# Minibinder contacts on a Hymenobacter nucleotidyl transferase domain

The binder covered a varied surface on a polymerase nucleotidyl transferase domain-containing protein from Hymenobacter: a patch of aspartates, exposed phenylalanines on one helix, and a glycine-rich stretch leading to a tyrosine-bearing helix. Nothing was assayed, so all structures and effects on binding here are model predictions.

Target sequence: MQQLPLSLDYVRQVVAEYFADKPVKKVQVFGSYARGEATAESDLDLLLEMEHPVGFAFFDYARNLEERLGLKVDVGTGVSEYIMRYIQRDLKTIYERAQRQAA

Starting binder: DERLERVAEGFDPREANFIYNFVRAVRADDEMSPSSLDRYERELDQQLERSRFRSPETKERARRSIIELIRHLLAQ

Folding the sequences together gives this model.
């Protein structure tokens, strides 16, 4: 069992494995995990960039990640302008699918 | 959406983000119909239980506002 708070390296590993077969382009972390301030009681806050909308299947992502990670996971596909002002400098990309080759 | 933005302004940023994401998921639901309201309410209650709001009173206000937004969407 992994001890809380989780390391971001562990989160990256689980997130990459889970989302590899999902229509998710990018996963960013924000909040206390992104700032290096997480405690055992902290939520993992994720922002997902989708390849296309998935409707209510989106809520399955949060539930499945909570099961795999053993902590509360909040997922969203966007943030308000108000939230973006507070978190934009904290955002860390932890998973990104290559959309096309640079060359 | 102007209606969603007005509702969200009554909440702090984390609370507003919850509202945006939930309503966005409902709008993206390919199976949306008037009969979906019970399913949306059940999911909303589950997601609110997992969420952090300033108080139980603020959480209930968010619940009512989201249901009103959903009913508006279903009426179109």
């Amino acid at each position: 069992m992994q001890q809380l708070p989780l390391s971001l390296d562990y989160v990256r590993q689980v997130v990459a494995e889970y989302f590899a077969d999902k229509p998710v382009k990018k996963v960013q972390v924000f909040g206390s995990y992104a700032r290096g301030e997480a405690t055992a009681e902290s939520d993992l806050d994720l922002l997902l960039e989708m390849e296309h909308p998935v409707g209510f299947a989106f809520f399955d992502y949060a539930r499945n990640l909570e099961e795999r990670l053993g902590l509360k996971v909040d997922v969203g596909t966007g943030v308000s302008e108000y939230i973006m002002r507070y978190i934009q400098r904290d955002l860390k990309t932890i998973y990104e699918r290559a959309q096309r080759q640079a060359a | 959406d102007e209606r969603l933005e007005r509702v969200a302004e009554g909440f702090d940023p984390r609370e507003a983000n919850f509202i945006y994401n939930f309503v966005r998921a409902v709008r993206a639901d390919d199976e949306m119909s008037p009969s979906s309201l019970d399913r949306y309410e059940r999911e909303l209650d589950q997601q609110l239980e997992r969420s952090r709001f300033r108080s139980p009173e603020t959480k209930e206000r968010a619940r009512r506002s989201i249901i009103e937004l959903i009913r508006h969407l279903l009426a179109q």

The 76-residue binder made most of its contacts through its second helix. There, Arg14 formed salt bridges with the target's Asp43, Asp45 and Asp74, while Pro13 rested on the target's Tyr82 and Tyr86. Its second and third helices both met the target's Phe56 and Phe59. The starting binder served as the first lead.

## The acidic patch and neighboring loops

Given S51I and R52I, the first design was expected to bind about as well as the current lead. The binder's loop residue Arg52 had formed a salt bridge with target Asp43 and a hydrogen bond to the target's Glu41 backbone. Isoleucine could do neither and only grazed Asp43, while position 51 stayed peripheral. These polar contacts therefore seemed dispensable here. The lead was unchanged.

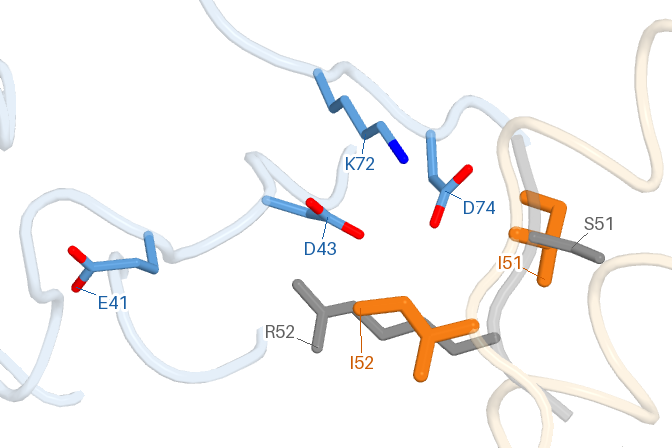
S51I and R52I beside target Glu41, Asp43, Lys72 and Asp74, with old side chains gray, new ones orange and target residues blue. In every panel, a dashed line is a polar contact in that particular model; a bond that most other predictions lack is treated as absent in the text.

For D12A with V26M, predicted binding was much higher. Binder position 12 had no stable target contact as either residue, and Met26 lay against target Phe56 as valine had. Elsewhere, the binder's Asn17 gained hydrogen bonds to target Asp74 and the Val75 backbone, and its Phe18 reached target Phe59, although Ala25 and Glu43 left that ring. Removing a negative charge near the acidic patch may have helped, but the contacts did not show which mutation mattered. This design became the current lead.

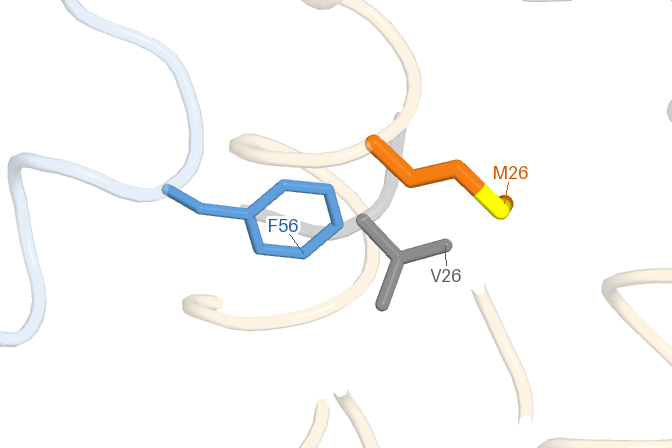
V26M next to target Phe56.

## Around the target's Phe56 and Phe59

Engineered into the current lead, A25Y and A28P greatly loosened predicted binding. In the second helix, Ala25 had fitted against target Gly55 and Phe56, and Ala28 had skimmed target Pro53 and Gly55. The design could not be placed reliably on the target. Tyrosine may have been too large, or proline may have distorted the helix. Neither was kept.

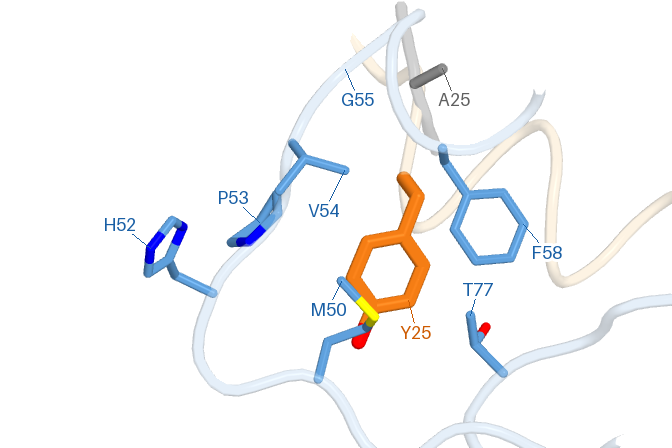
A25Y among target residues including Pro53, Val54, Gly55, Phe58 and Thr77.

When F22Y and A28L were modelled, the design came out far behind the current lead. Tyr22 kept the phenylalanine's contacts with target Phe56 and Phe59, and Leu28 now leaned on target Pro53. However, the recently gained contacts of binder Asn17 and Phe18 disappeared. A hydroxyl in a nonpolar site, or extra bulk at position 28, could have shifted the helix.

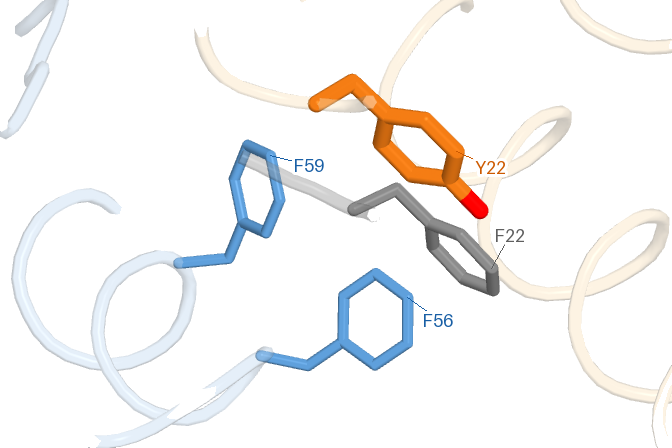
F22Y against target Phe56 and Phe59.

The next pair, D30E and E43L, severely impaired computed binding. Binder loop position 30 stayed clear of the target, and Leu43 in the third helix touched target Phe56 as glutamate had. Leucine would ordinarily suit an aromatic neighbor, but it found no new partner, and the same Asn17 and Phe18 contacts were lost. The local contacts did not explain so large a drop.

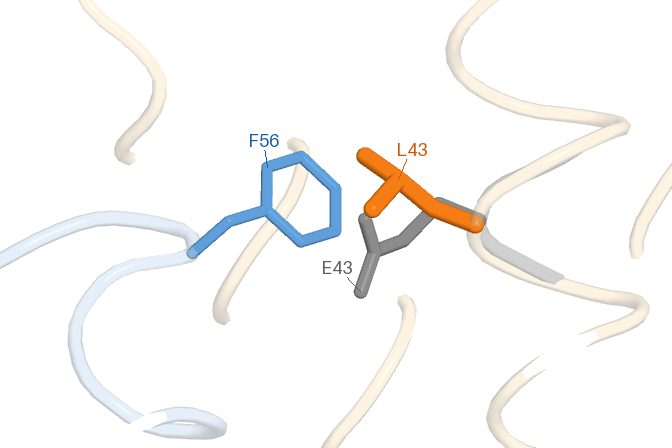
E43L near target Phe56, with the old binder laid onto the new pose.

The read on A28M with E43W was a probable large loss in affinity. Both put bigger side chains beside the target, where Ala28 had approached Pro53 and Gly55 and Glu43 had met Phe56. No dependable binding arrangement emerged, so crowding was only a possible cause.

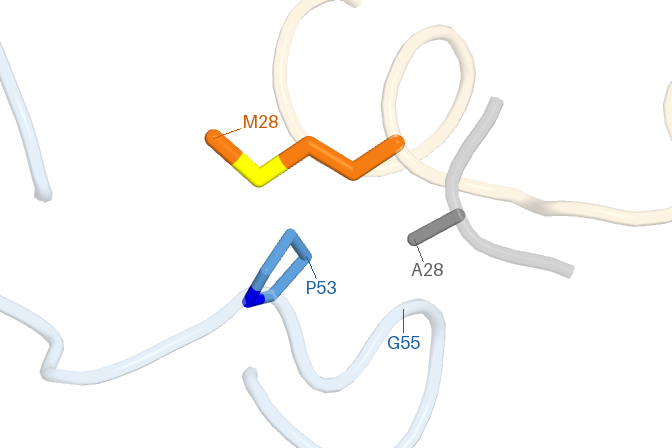
A28M beside target Pro53 and Gly55.

Given F18E and E43K, the design was expected to fall far short of the current lead. Binder position 18 gave up its aromatic contact with target Phe59 and placed a negative charge near target Asp74, which probably repelled it. The binder's Asn17 also lost its hydrogen bonds. Lys43 still touched target Phe56, though the charge reversal could have contributed.

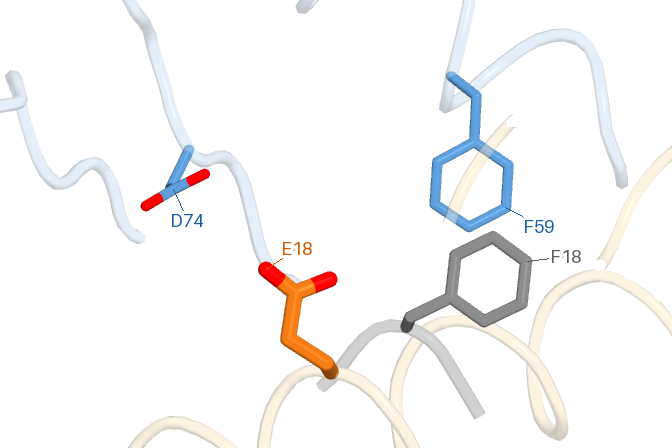
F18E with target Phe59 and Asp74.

For A28M with E43I, predicted binding was much lower. Met28 settled on target Pro53 and Ile43 on target Phe56, yet the binder's Asn17 and Phe18 contacts again vanished. Every design that enlarged position 28 or replaced Glu43 had fared badly, though always with a second mutation. The lead still carried only D12A and V26M.

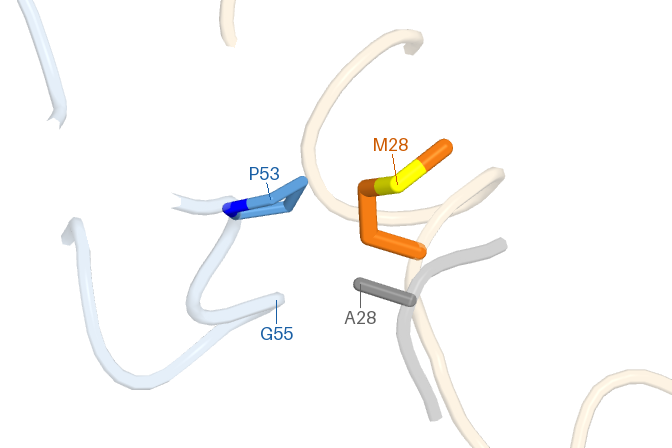
A28M with target Pro53 and Gly55.

## The ends of the binder's second helix

Introduced into the current lead, P13Y and Q47Y loosened modelled binding. Pro13 had only brushed target Ile83, whereas tyrosine reached target Phe30, Ile83, Tyr86 and Ile87. In the third helix, Tyr47 added target Phe56 to glutamine's contact with Phe59. Against that, binder Asn17 lost target Asp74, Phe18 lost Phe59 and Glu43 lost Phe56. The new aromatic packing apparently did not repay what it displaced.

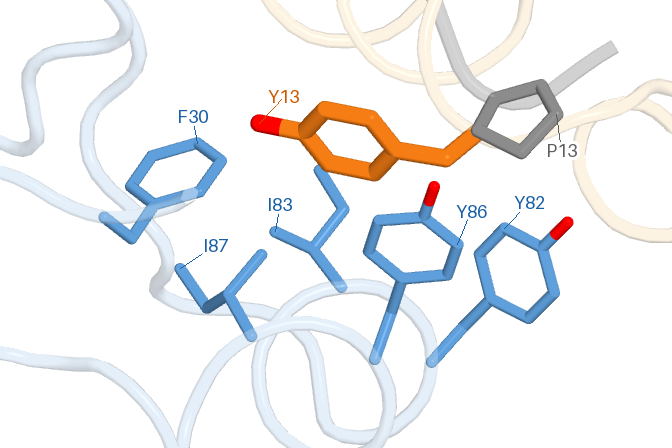
P13Y among target Phe30, Tyr82, Ile83, Tyr86 and Ile87.

With A25D and Q47K, the design was predicted to land far behind the current lead. Its position on the target was too uncertain to read contacts. Both mutations put charges where neutral binder residues had met the target's phenylalanines. Like tyrosine earlier, aspartate may have been a poor fit for Ala25's close, nonpolar site.

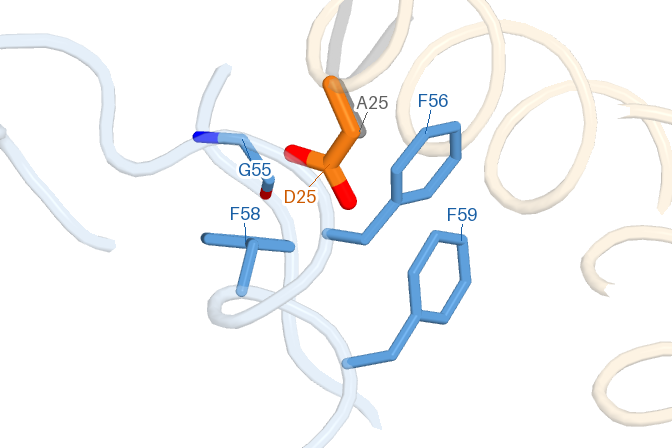
A25D near target Gly55, Phe56, Phe58 and Phe59, with the variant laid onto the earlier design's pose.

The next pair, R24Q and A28G, improved computed binding. Binder Arg24 had hydrogen-bonded to target Thr77, while the shorter, neutral glutamine lay against target Val79. Gly28 lightly touched target Val54 as well as Pro53 and Gly55. Farther away, binder Glu9 and Ala16 met target Tyr82, and the binder's Phe11 backbone hydrogen-bonded to it. Smaller side chains may have let the helix seat better, though neither mutation was tried alone. This design became the current lead.

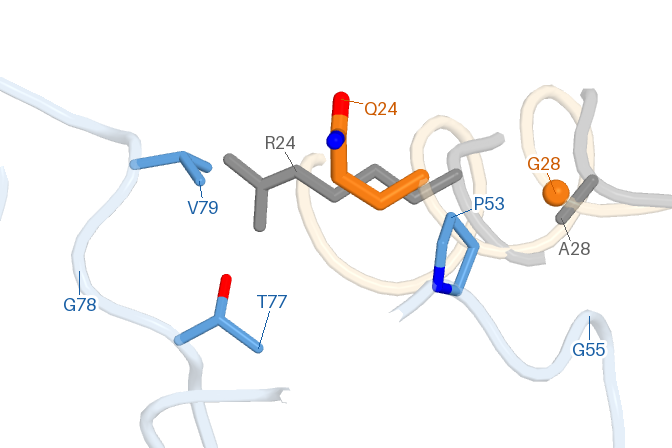
R24Q and A28G along target Pro53, Gly55, Thr77, Gly78 and Val79.

## The aspartates and the target's Tyr82 helix

The read on R14T with R52Y was a probable steep fall in affinity. Binder Arg14 had bridged target Asp43, Asp45 and Asp74, and Arg52 had paired with Asp43. Neither replacement held a lasting target contact. Since losing Arg52 had been tolerated earlier, Arg14 was the likelier cause.

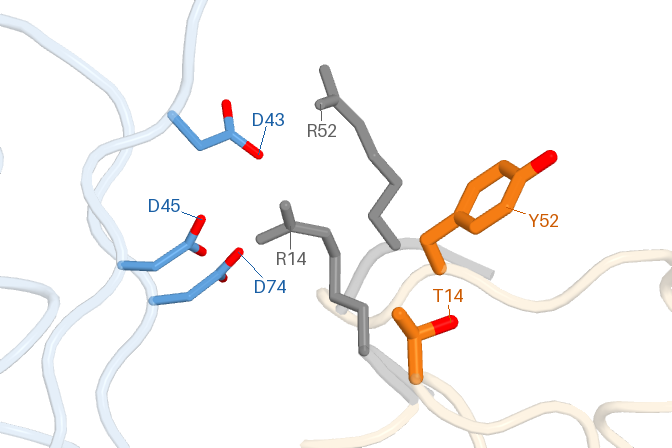
R14T and R52Y by target Asp43, Asp45 and Asp74.

Given A8L and E9R, both in the first helix, the design was expected to bind far more weakly than the current lead. Ala8 had grazed target Tyr82, and leucine also skimmed target Ser80 and Ile83. Arg9 lay on Tyr82 as glutamate had. The binder's Pro13, Asn17 and Phe18 all lost contacts, suggesting that the binder had been nudged out of place.

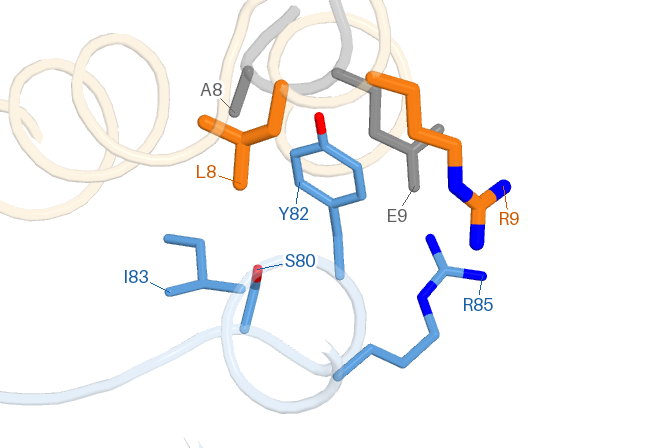
A8L and E9R beside target Ser80, Tyr82, Ile83 and Arg85.

For E9R with M26V, predicted binding was steady. Binder Arg9 stayed on target Tyr82 but approached the like-charged target Arg85. Valine, like methionine in this lead, made only slight contact with target Phe56. The result cast suspicion on A8L in the previous design, and hinted that D12A had mattered more than V26M in the early gain. The lead was retained.

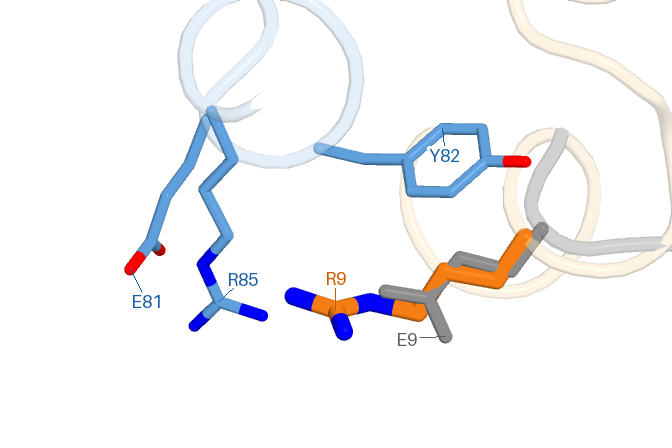
E9R near target Glu81, Tyr82 and Arg85.

Engineered into the current lead, R14H and A16V sharply weakened predicted binding. Histidine, shorter than arginine and usually neutral, lost the salt bridges to the target's aspartates. Val16 kept alanine's contacts with target Tyr82 and Ile83, but binder Glu9, Phe11 and Pro13 lost their hold on Tyr82. Both the missing charge and the added bulk could have been costly.

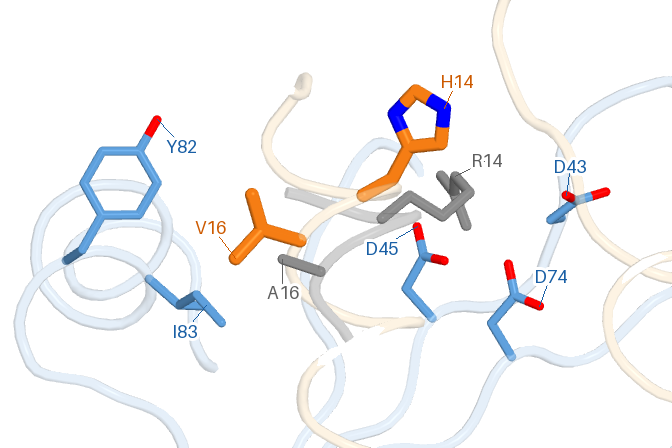
R14H and A16V with target Asp43, Asp45, Asp74, Tyr82 and Ile83.

When E9R and Q46E were modelled, the design came out level with the current lead. Binder Arg9 again sat on target Tyr82 near Arg85, and position 46 in the third helix had no persistent target contact before or after. Position 9 seemed to accept either charge, perhaps because both side chains offered the ring an aliphatic stem. Neither mutation was kept.

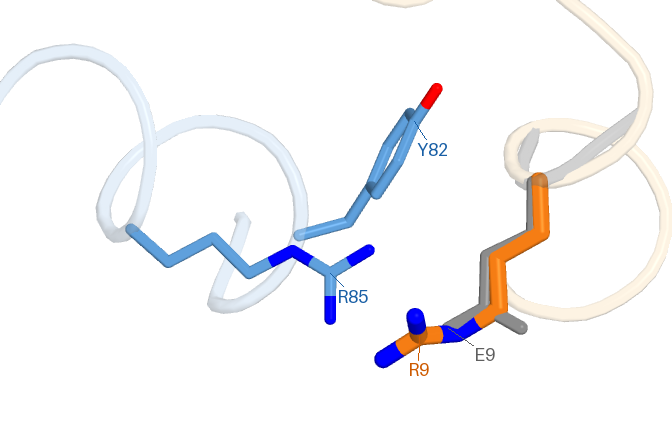
E9R next to target Tyr82 and Arg85.

## What this target wants from a binder

The best design carried D12A, R24Q, V26M and A28G. It had a confidently modelled interface and was predicted to bind far better than the starting binder.

Final binder: DERLERVAEGFAPREANFIYNFVQAMRGDDEMSPSSLDRYERELDQQLERSRFRSPETKERARRSIIELIRHLLAQ

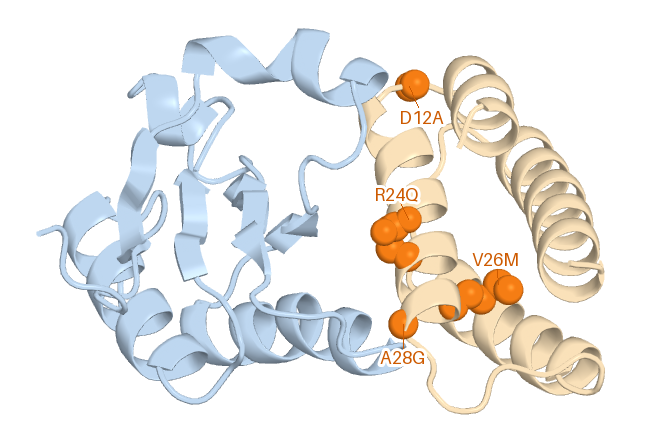
The whole final complex, with the target pale blue, the binder pale orange and side chains that differ from the start as orange spheres.

The predictions favored a long, positive side chain at binder position 14 for the target's aspartates, with Asn17 and Asn21 hydrogen-bonding to the target's Val75 backbone. Around target Phe56 and Phe59, they favored keeping the binder's aromatic Phe18 and Phe22, small Ala25, and Glu43 and Gln47. Toward the target's Tyr82 helix, compact Ala8, Pro13 and Ala16 were preferred, with binder Tyr20 and Gln24 covering target Val79. The favored design also had a neutral residue at position 12 and glycine at 28, while positions 9, 26, 46, 51 and 52 appeared more forgiving.

The changes to avoid were removing Arg14, placing an acid near target Asp74, adding bulk or charge at position 25, and enlarging positions 8 or 28. Because mutations came in pairs, these assignments remain inferences. Overall, the predictions favored a closely seated second helix over larger side chains that gained local contacts.